Student: The target is a Streptomyces thioredoxin family protein: MKYASAVIEVNSVEQFSELLDTEPRLIVMFTATWCGPCRAIKPEFDRQSMEHGTVTFASVDIDRTPELARQFRIRQVPTFFAIVDGEQHDNFSGANWQRLDDMVHYLASH

The starting antibody Fv is: VH: EVQLQQSGAELVRPGALVKLSCKASGFNIRGYNIHWVKQRPEQGLEWIGRIYTLINYAIYDPKFQGKASITADTSSNTAYLQLSSLTSEDTAVYYCAREIRIGRLTALGYWGQGTSVTVSS VL: DIQMTQSPASLSVSVGETVTITCRASENINNELAWYQQKQGKSPQLLVYAASNLADGVPSRFSGSGSGTQYSLKINSLQSEDFGNYYCQHYVTLYPWTFGGGTKLEIK

Where do they meet?

Tutor: At the target's helical stretch from V13 to T22, its helical residues L68, Q71 and F72, and the strand and loop from I83 to Q88. Target residues go unprefixed, while H: and L: mark the antibody's heavy and light chains, each numbered sequentially. All structures and binding changes here are computed, not measured.

Student: H:I55, in CDR-H2, rests against V13, F16, S17, L20, L68 and F72. Would ordering H:I55E give me a better binder?

Tutor: No, a far worse one is predicted, with no reliable pose. Burying a carboxylate in this largely hydrophobic patch is probably costly.

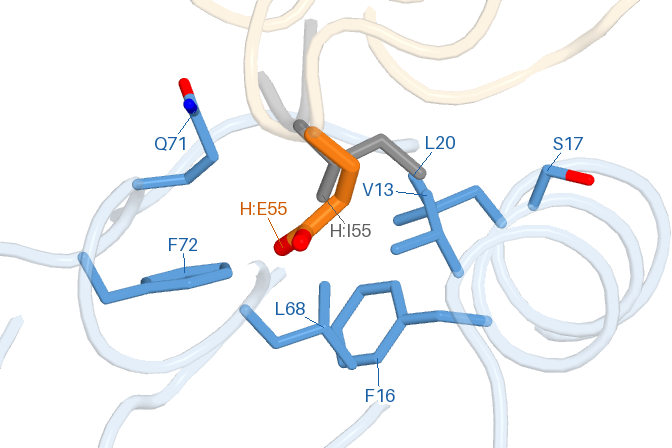
H:I55E is overlaid on the earlier pose near V13, F16, L20 and F72, with the old side chain gray, the new orange and the target blue. These views use one predicted model apiece and draw its polar contacts as dashes; only those that persist from model to model count as bonds in the text.

Student: H:G103, in CDR-H3, grazes D85. How does H:G103S look?

Tutor: Poor; predicted binding deteriorates sharply, and the pose becomes uncertain. That faint contact doesn't explain why.

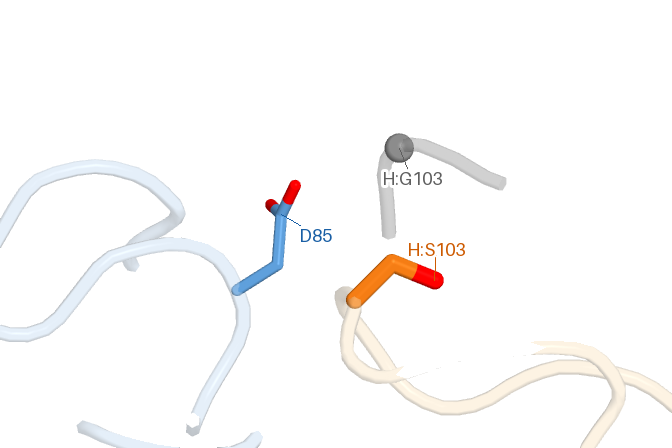
H:G103S is overlaid on the earlier pose beside D85.

Student: L:Y95, in CDR-L3, makes no lasting target contact. Would L:Y95K be preferred over the running best?

Tutor: Yes, it is predicted to bind better and becomes the running best. The lysine makes no lasting contact either, but H:I102 gains packing against E87, and H:G103 a backbone hydrogen bond with D85. The benefit may come indirectly, through loop positioning or positive charge near an acidic surface.

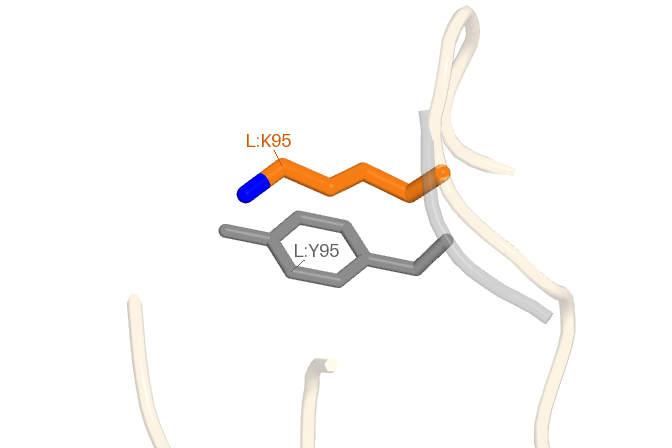
L:Y95K is shown with no target residue close enough to draw.

Student: With H:G103 now bonded to D85, characterise the outcome of H:G103S.

Tutor: Predicted binding is essentially unchanged, although the serine leaves the target and H:I102 loses E87. The same replacement can evidently fare differently in another background. We keep glycine.

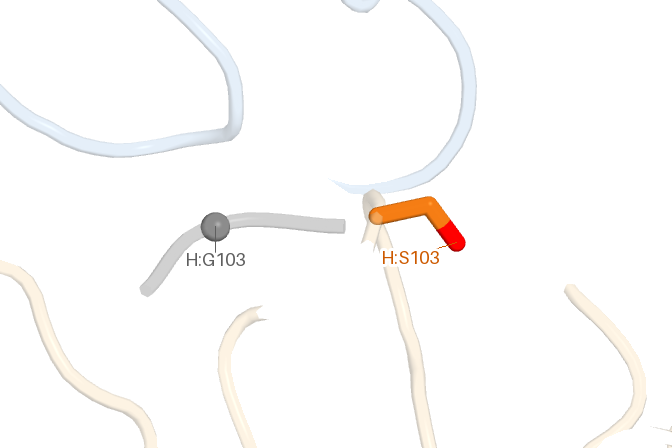
H:G103S is shown with the old binder overlaid on the new pose and no target residue nearby.

Student: H:R50, in CDR-H2, forms a salt bridge with D21, and H:I102 lies against G86 and E87. Is H:R50L with H:I102F beneficial, detrimental or neutral?

Tutor: Strongly detrimental, by prediction. The leucine loses the target, and the phenylalanine retains only E87. The missing salt bridge is a plausible cause, but neither replacement is isolated.

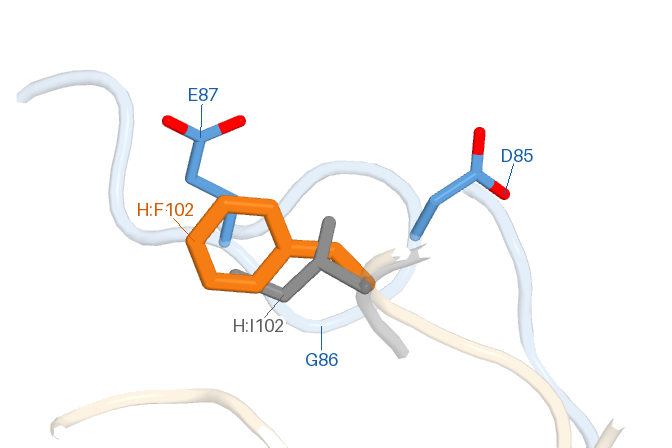
H:I102F is shown beside D85, G86 and E87.

Student: L:T93 sits against D21. Would L:T93S give me a better binder?

Tutor: No, an equivalent one is expected, so threonine stays. Serine only brushes D21 and T22, suggesting that the methyl group contributes little.

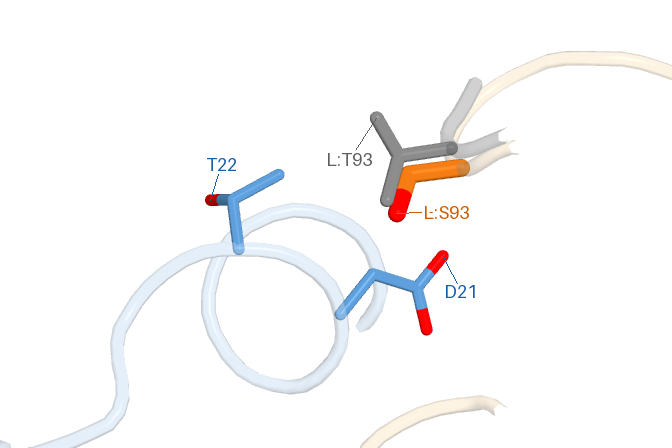
L:T93S is shown beside D21 and T22.

Student: H:N33, in CDR-H1, just reaches D21. How does H:N33H look?

Tutor: Poor; modelled binding deteriorates. The histidine and the H:L105 backbone both hydrogen-bond to D21, but H:I102 loses E87 and H:G103 loses D85. New hydrogen bonds do not guarantee a gain.

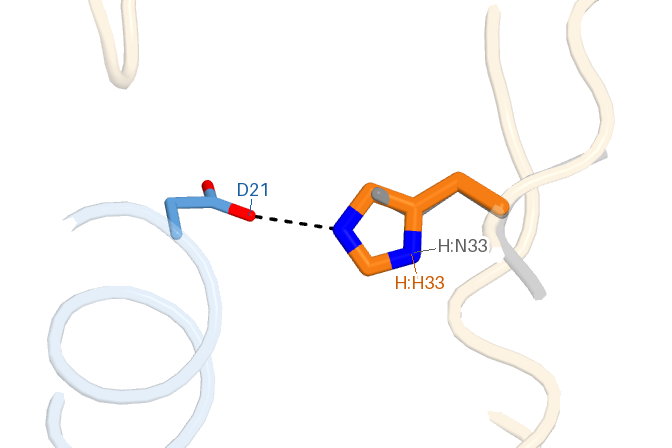
H:N33H is shown beside D21.

Student: L:L94 contacts E18. Would L:L94P be preferred?

Tutor: Yes, it is predicted to bind better, and we carry it forward. Proline still contacts E18, and CDR-H3 trades contacts just as it does with H:N33H, so that trade alone explains neither outcome. Proline may steady CDR-L3.

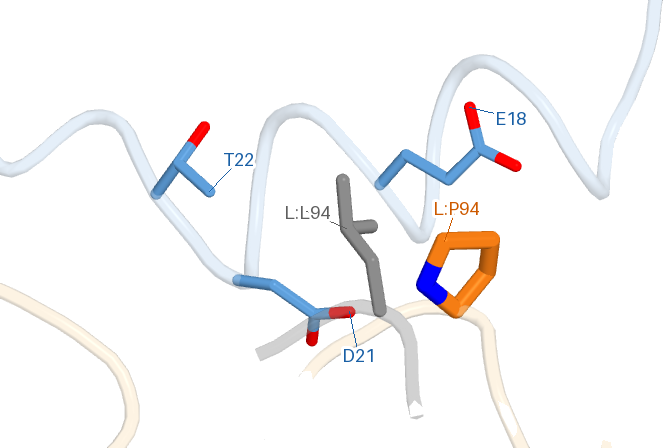
L:L94P is shown beside E18, D21 and T22.

Student: H:R50 pairs with D21, while H:R101 hydrogen-bonds to the L20 backbone and leans on D85. Characterise H:R50L with H:R101K.

Tutor: Impaired binding is predicted. Neither new residue holds the target, and H:L105 loses its bond to D21, though H:N56 picks up Q71. Both variants containing H:R50L suffer, but each includes another replacement.

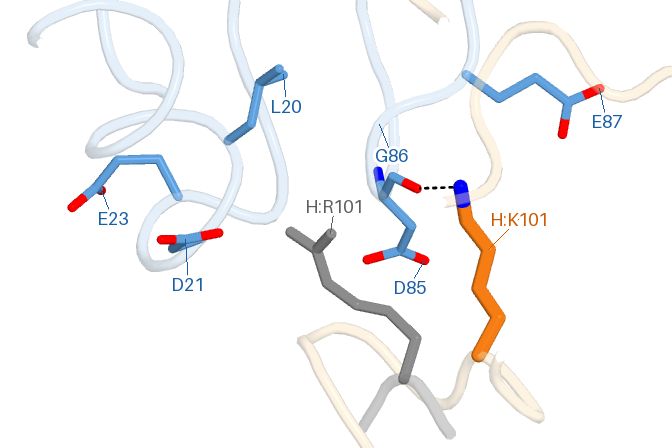
H:R101K is shown near L20, D21 and D85.

Student: H:L54 nestles against L20, F72 and I83, and L:T93 against D21. Which label fits H:L54I with L:T93S?

Tutor: Detrimental, in the prediction. The serine hydrogen-bonds to D21, but the isoleucine keeps only F72. Since L:T93S alone is neutral in an earlier background, suspicion falls on isoleucine's different branching.

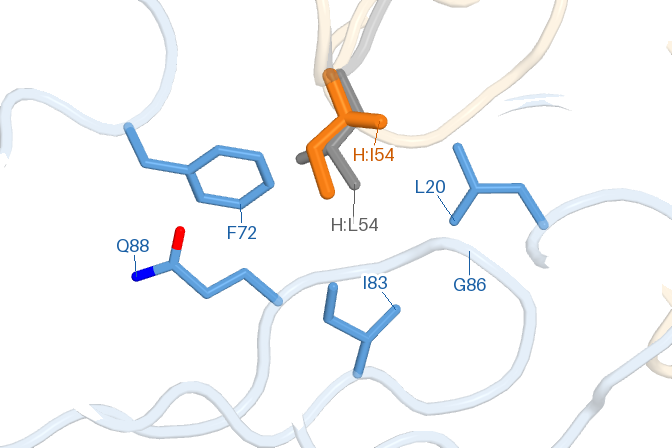
H:L54I is shown near L20, F72 and I83.

Student: L:P94 touches E18. Would L:P94I give me a better binder?

Tutor: No, a much worse one is expected. Isoleucine still touches E18, so the contacts don't explain it; branching next to the backbone may disturb the loop.

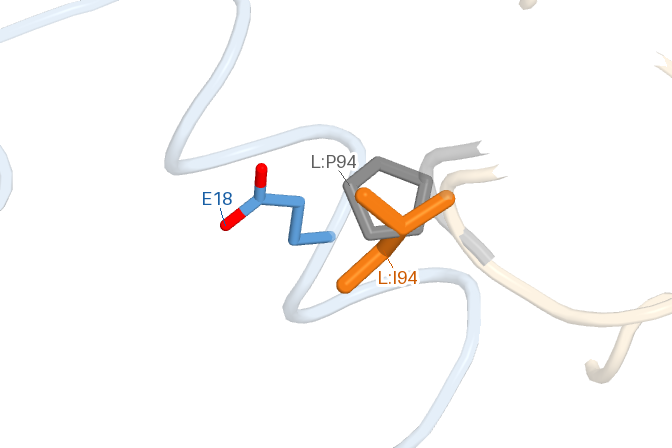
L:P94I is shown beside E18.

Student: H:Y32, in CDR-H1, lies against E87 and hydrogen-bonds to it, and L:P94 touches E18. How does H:Y32N with L:P94R look?

Tutor: Promising: predicted binding improves, and both join the running best. Asparagine preserves the E87 bond. Arginine keeps E18 and adds a hydrogen bond to S17 and a salt bridge with D21. Its charge suits this acidic helix, though the credit can't be divided between the replacements.

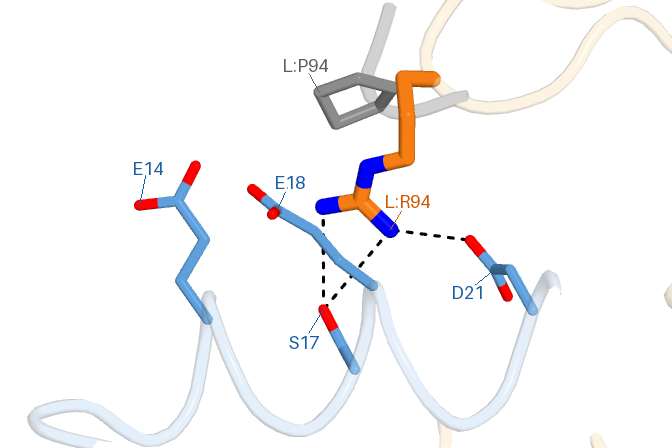
L:P94R is shown beside E14, S17, E18 and D21.

Student: H:R101 still engages the L20 backbone and D85. Would H:R101W be preferred?

Tutor: No; neither is predicted to bind better, so arginine stays. Tryptophan spreads over L20, D21 and D85 and hydrogen-bonds to D85, perhaps making up for arginine's contacts. H:R30 loses a bond to the Q71 backbone.

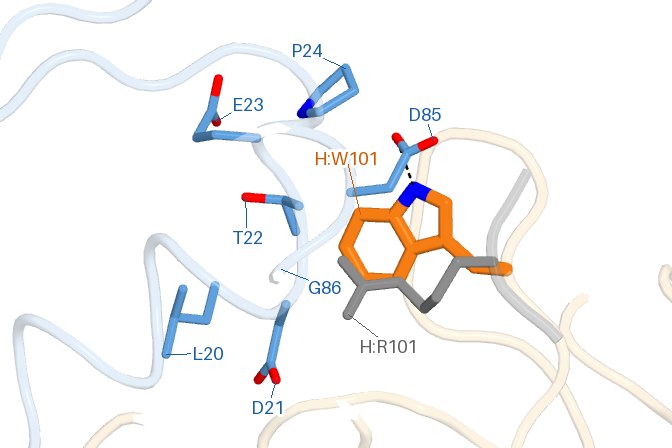
H:R101W is shown near L20, D21 and D85.

Student: Starting from those same arginine contacts, characterise H:R101Y.

Tutor: Impaired binding is predicted. H:R30 again loses Q71, but tyrosine, unlike tryptophan, finds no stable contact. An aromatic ring alone seems insufficient.

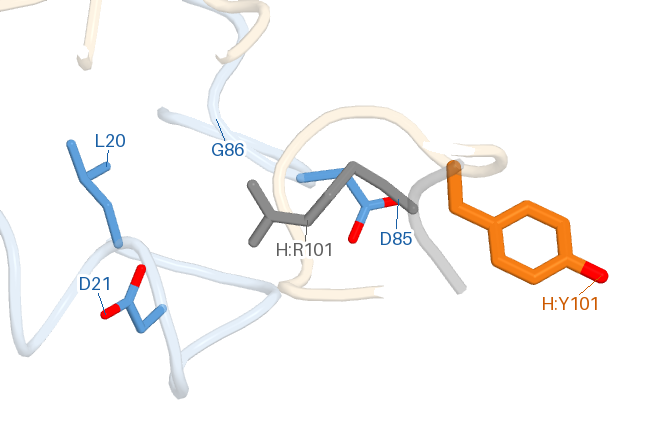
H:R101Y is shown near L20, D21, D85 and G86.

Student: H:I55 still fills the patch around F16, L20 and F72. Which label fits H:I55W?

Tutor: Severely detrimental, by prediction, with no dependable pose. Tryptophan is probably too bulky; together with glutamate's result, this suggests that both size and polarity matter.

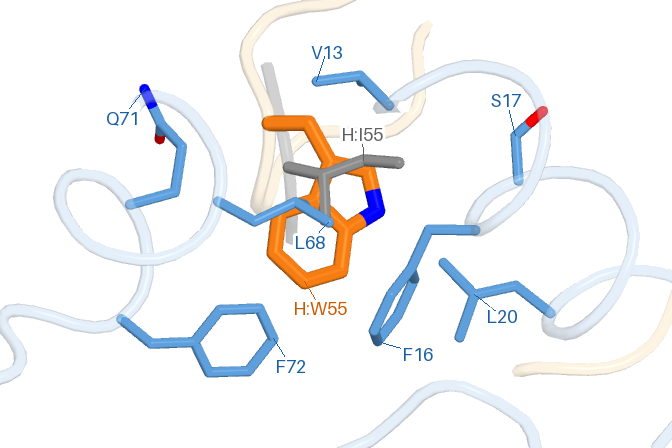
H:I55W is overlaid on the earlier pose near V13, F16, L20 and F72.

Student: H:Y52 covers S17, L20 and D21 and hydrogen-bonds to D21. Would H:Y52M give me a better binder?

Tutor: No, a worse one is expected. Methionine covers the same residues but lacks the hydrogen bond, while H:L105 loses D21 and H:N32 loses E87. Tyrosine's rigid ring and hydroxyl may help seat the neighbouring loops.

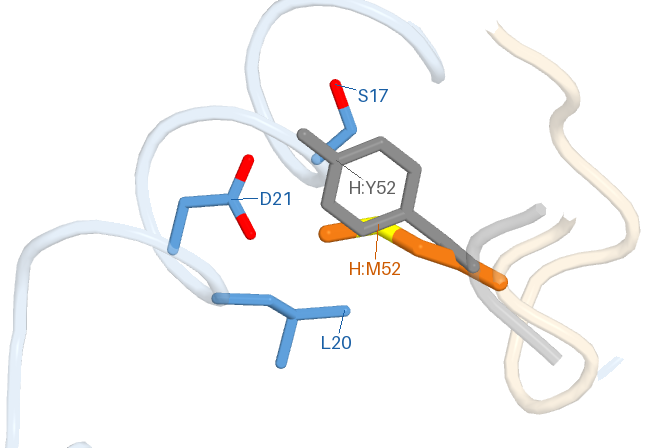
H:Y52M is shown beside S17, L20 and D21.

Student: With H:Y52 on S17, L20 and D21, and H:R101 on L20 and D85, how does H:Y52G with H:R101G look?

Tutor: Very poor; predicted binding deteriorates greatly, and no trustworthy pose emerges. Removing both side chains probably strips away packing and loosens two loops, in unknown shares.

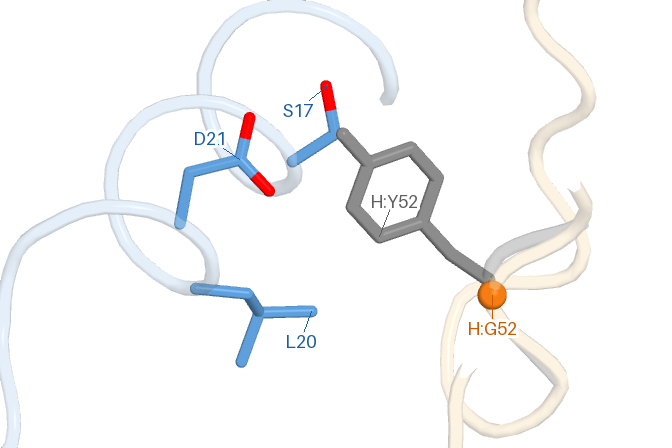
H:Y52G is overlaid on the earlier pose beside S17, L20 and D21.

Student: H:R30, in CDR-H1, hydrogen-bonds to Q88 and the Q71 backbone. Would H:R30I be preferred?

Tutor: No; predicted binding is about equal, so arginine remains. Isoleucine only skims E87, suggesting that those two bonds add little.

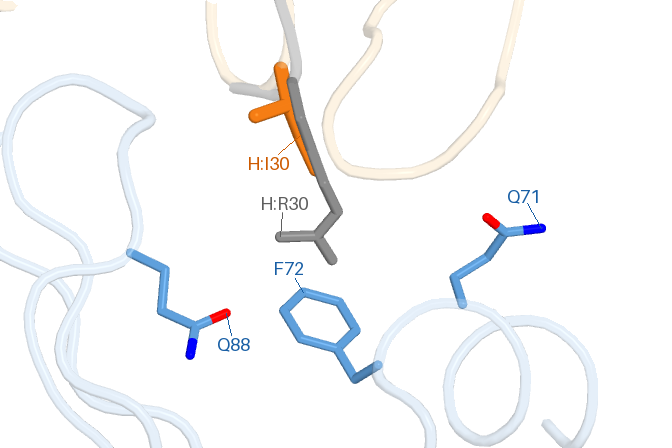
H:R30I is shown near Q71, F72 and Q88.

Student: Which design is best overall?

Tutor: The one with H:Y32N, L:L94R and L:Y95K relative to the start. It has a confidently modelled interface and far better predicted binding: VH: EVQLQQSGAELVRPGALVKLSCKASGFNIRGNNIHWVKQRPEQGLEWIGRIYTLINYAIYDPKFQGKASITADTSSNTAYLQLSSLTSEDTAVYYCAREIRIGRLTALGYWGQGTSVTVSS VL: DIQMTQSPASLSVSVGETVTITCRASENINNELAWYQQKQGKSPQLLVYAASNLADGVPSRFSGSGSGTQYSLKINSLQSEDFGNYYCQHYVTRKPWTFGGGTKLEIK

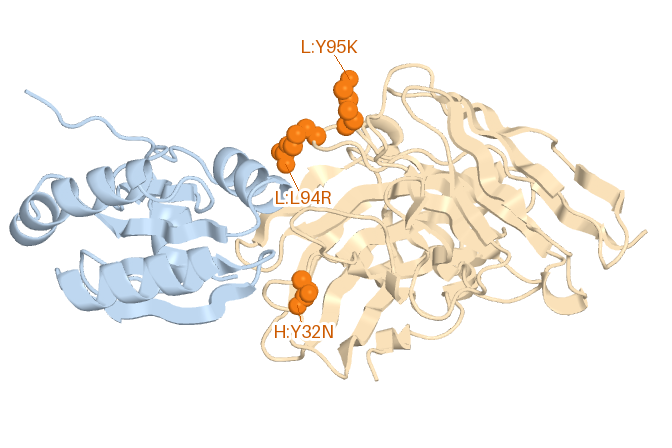
The final complex shows the target in pale blue, the binder in pale orange and the changed side chains as orange spheres.

Student: What does this target want from a binder?

Tutor: The predictions favor medium-sized aliphatic side chains on the hydrophobic patch around L20 and F72: isoleucine at H:55 and probably leucine at H:54. Around D21 they favor tyrosine at H:52 for packing and hydrogen bonding, and apparently arginines at H:50 and L:94 for salt bridges, though neither arginine is tested alone. H:101 needs to reach L20 and D85, as arginine and tryptophan do. Lysine at L:95 helps without steady contact, while H:30 and L:93 tolerate the replacements tried.

The predictions argue against charge or bulk at H:55, giving up the tyrosine at H:52, histidine at H:33, tyrosine at H:101 and isoleucine at L:94.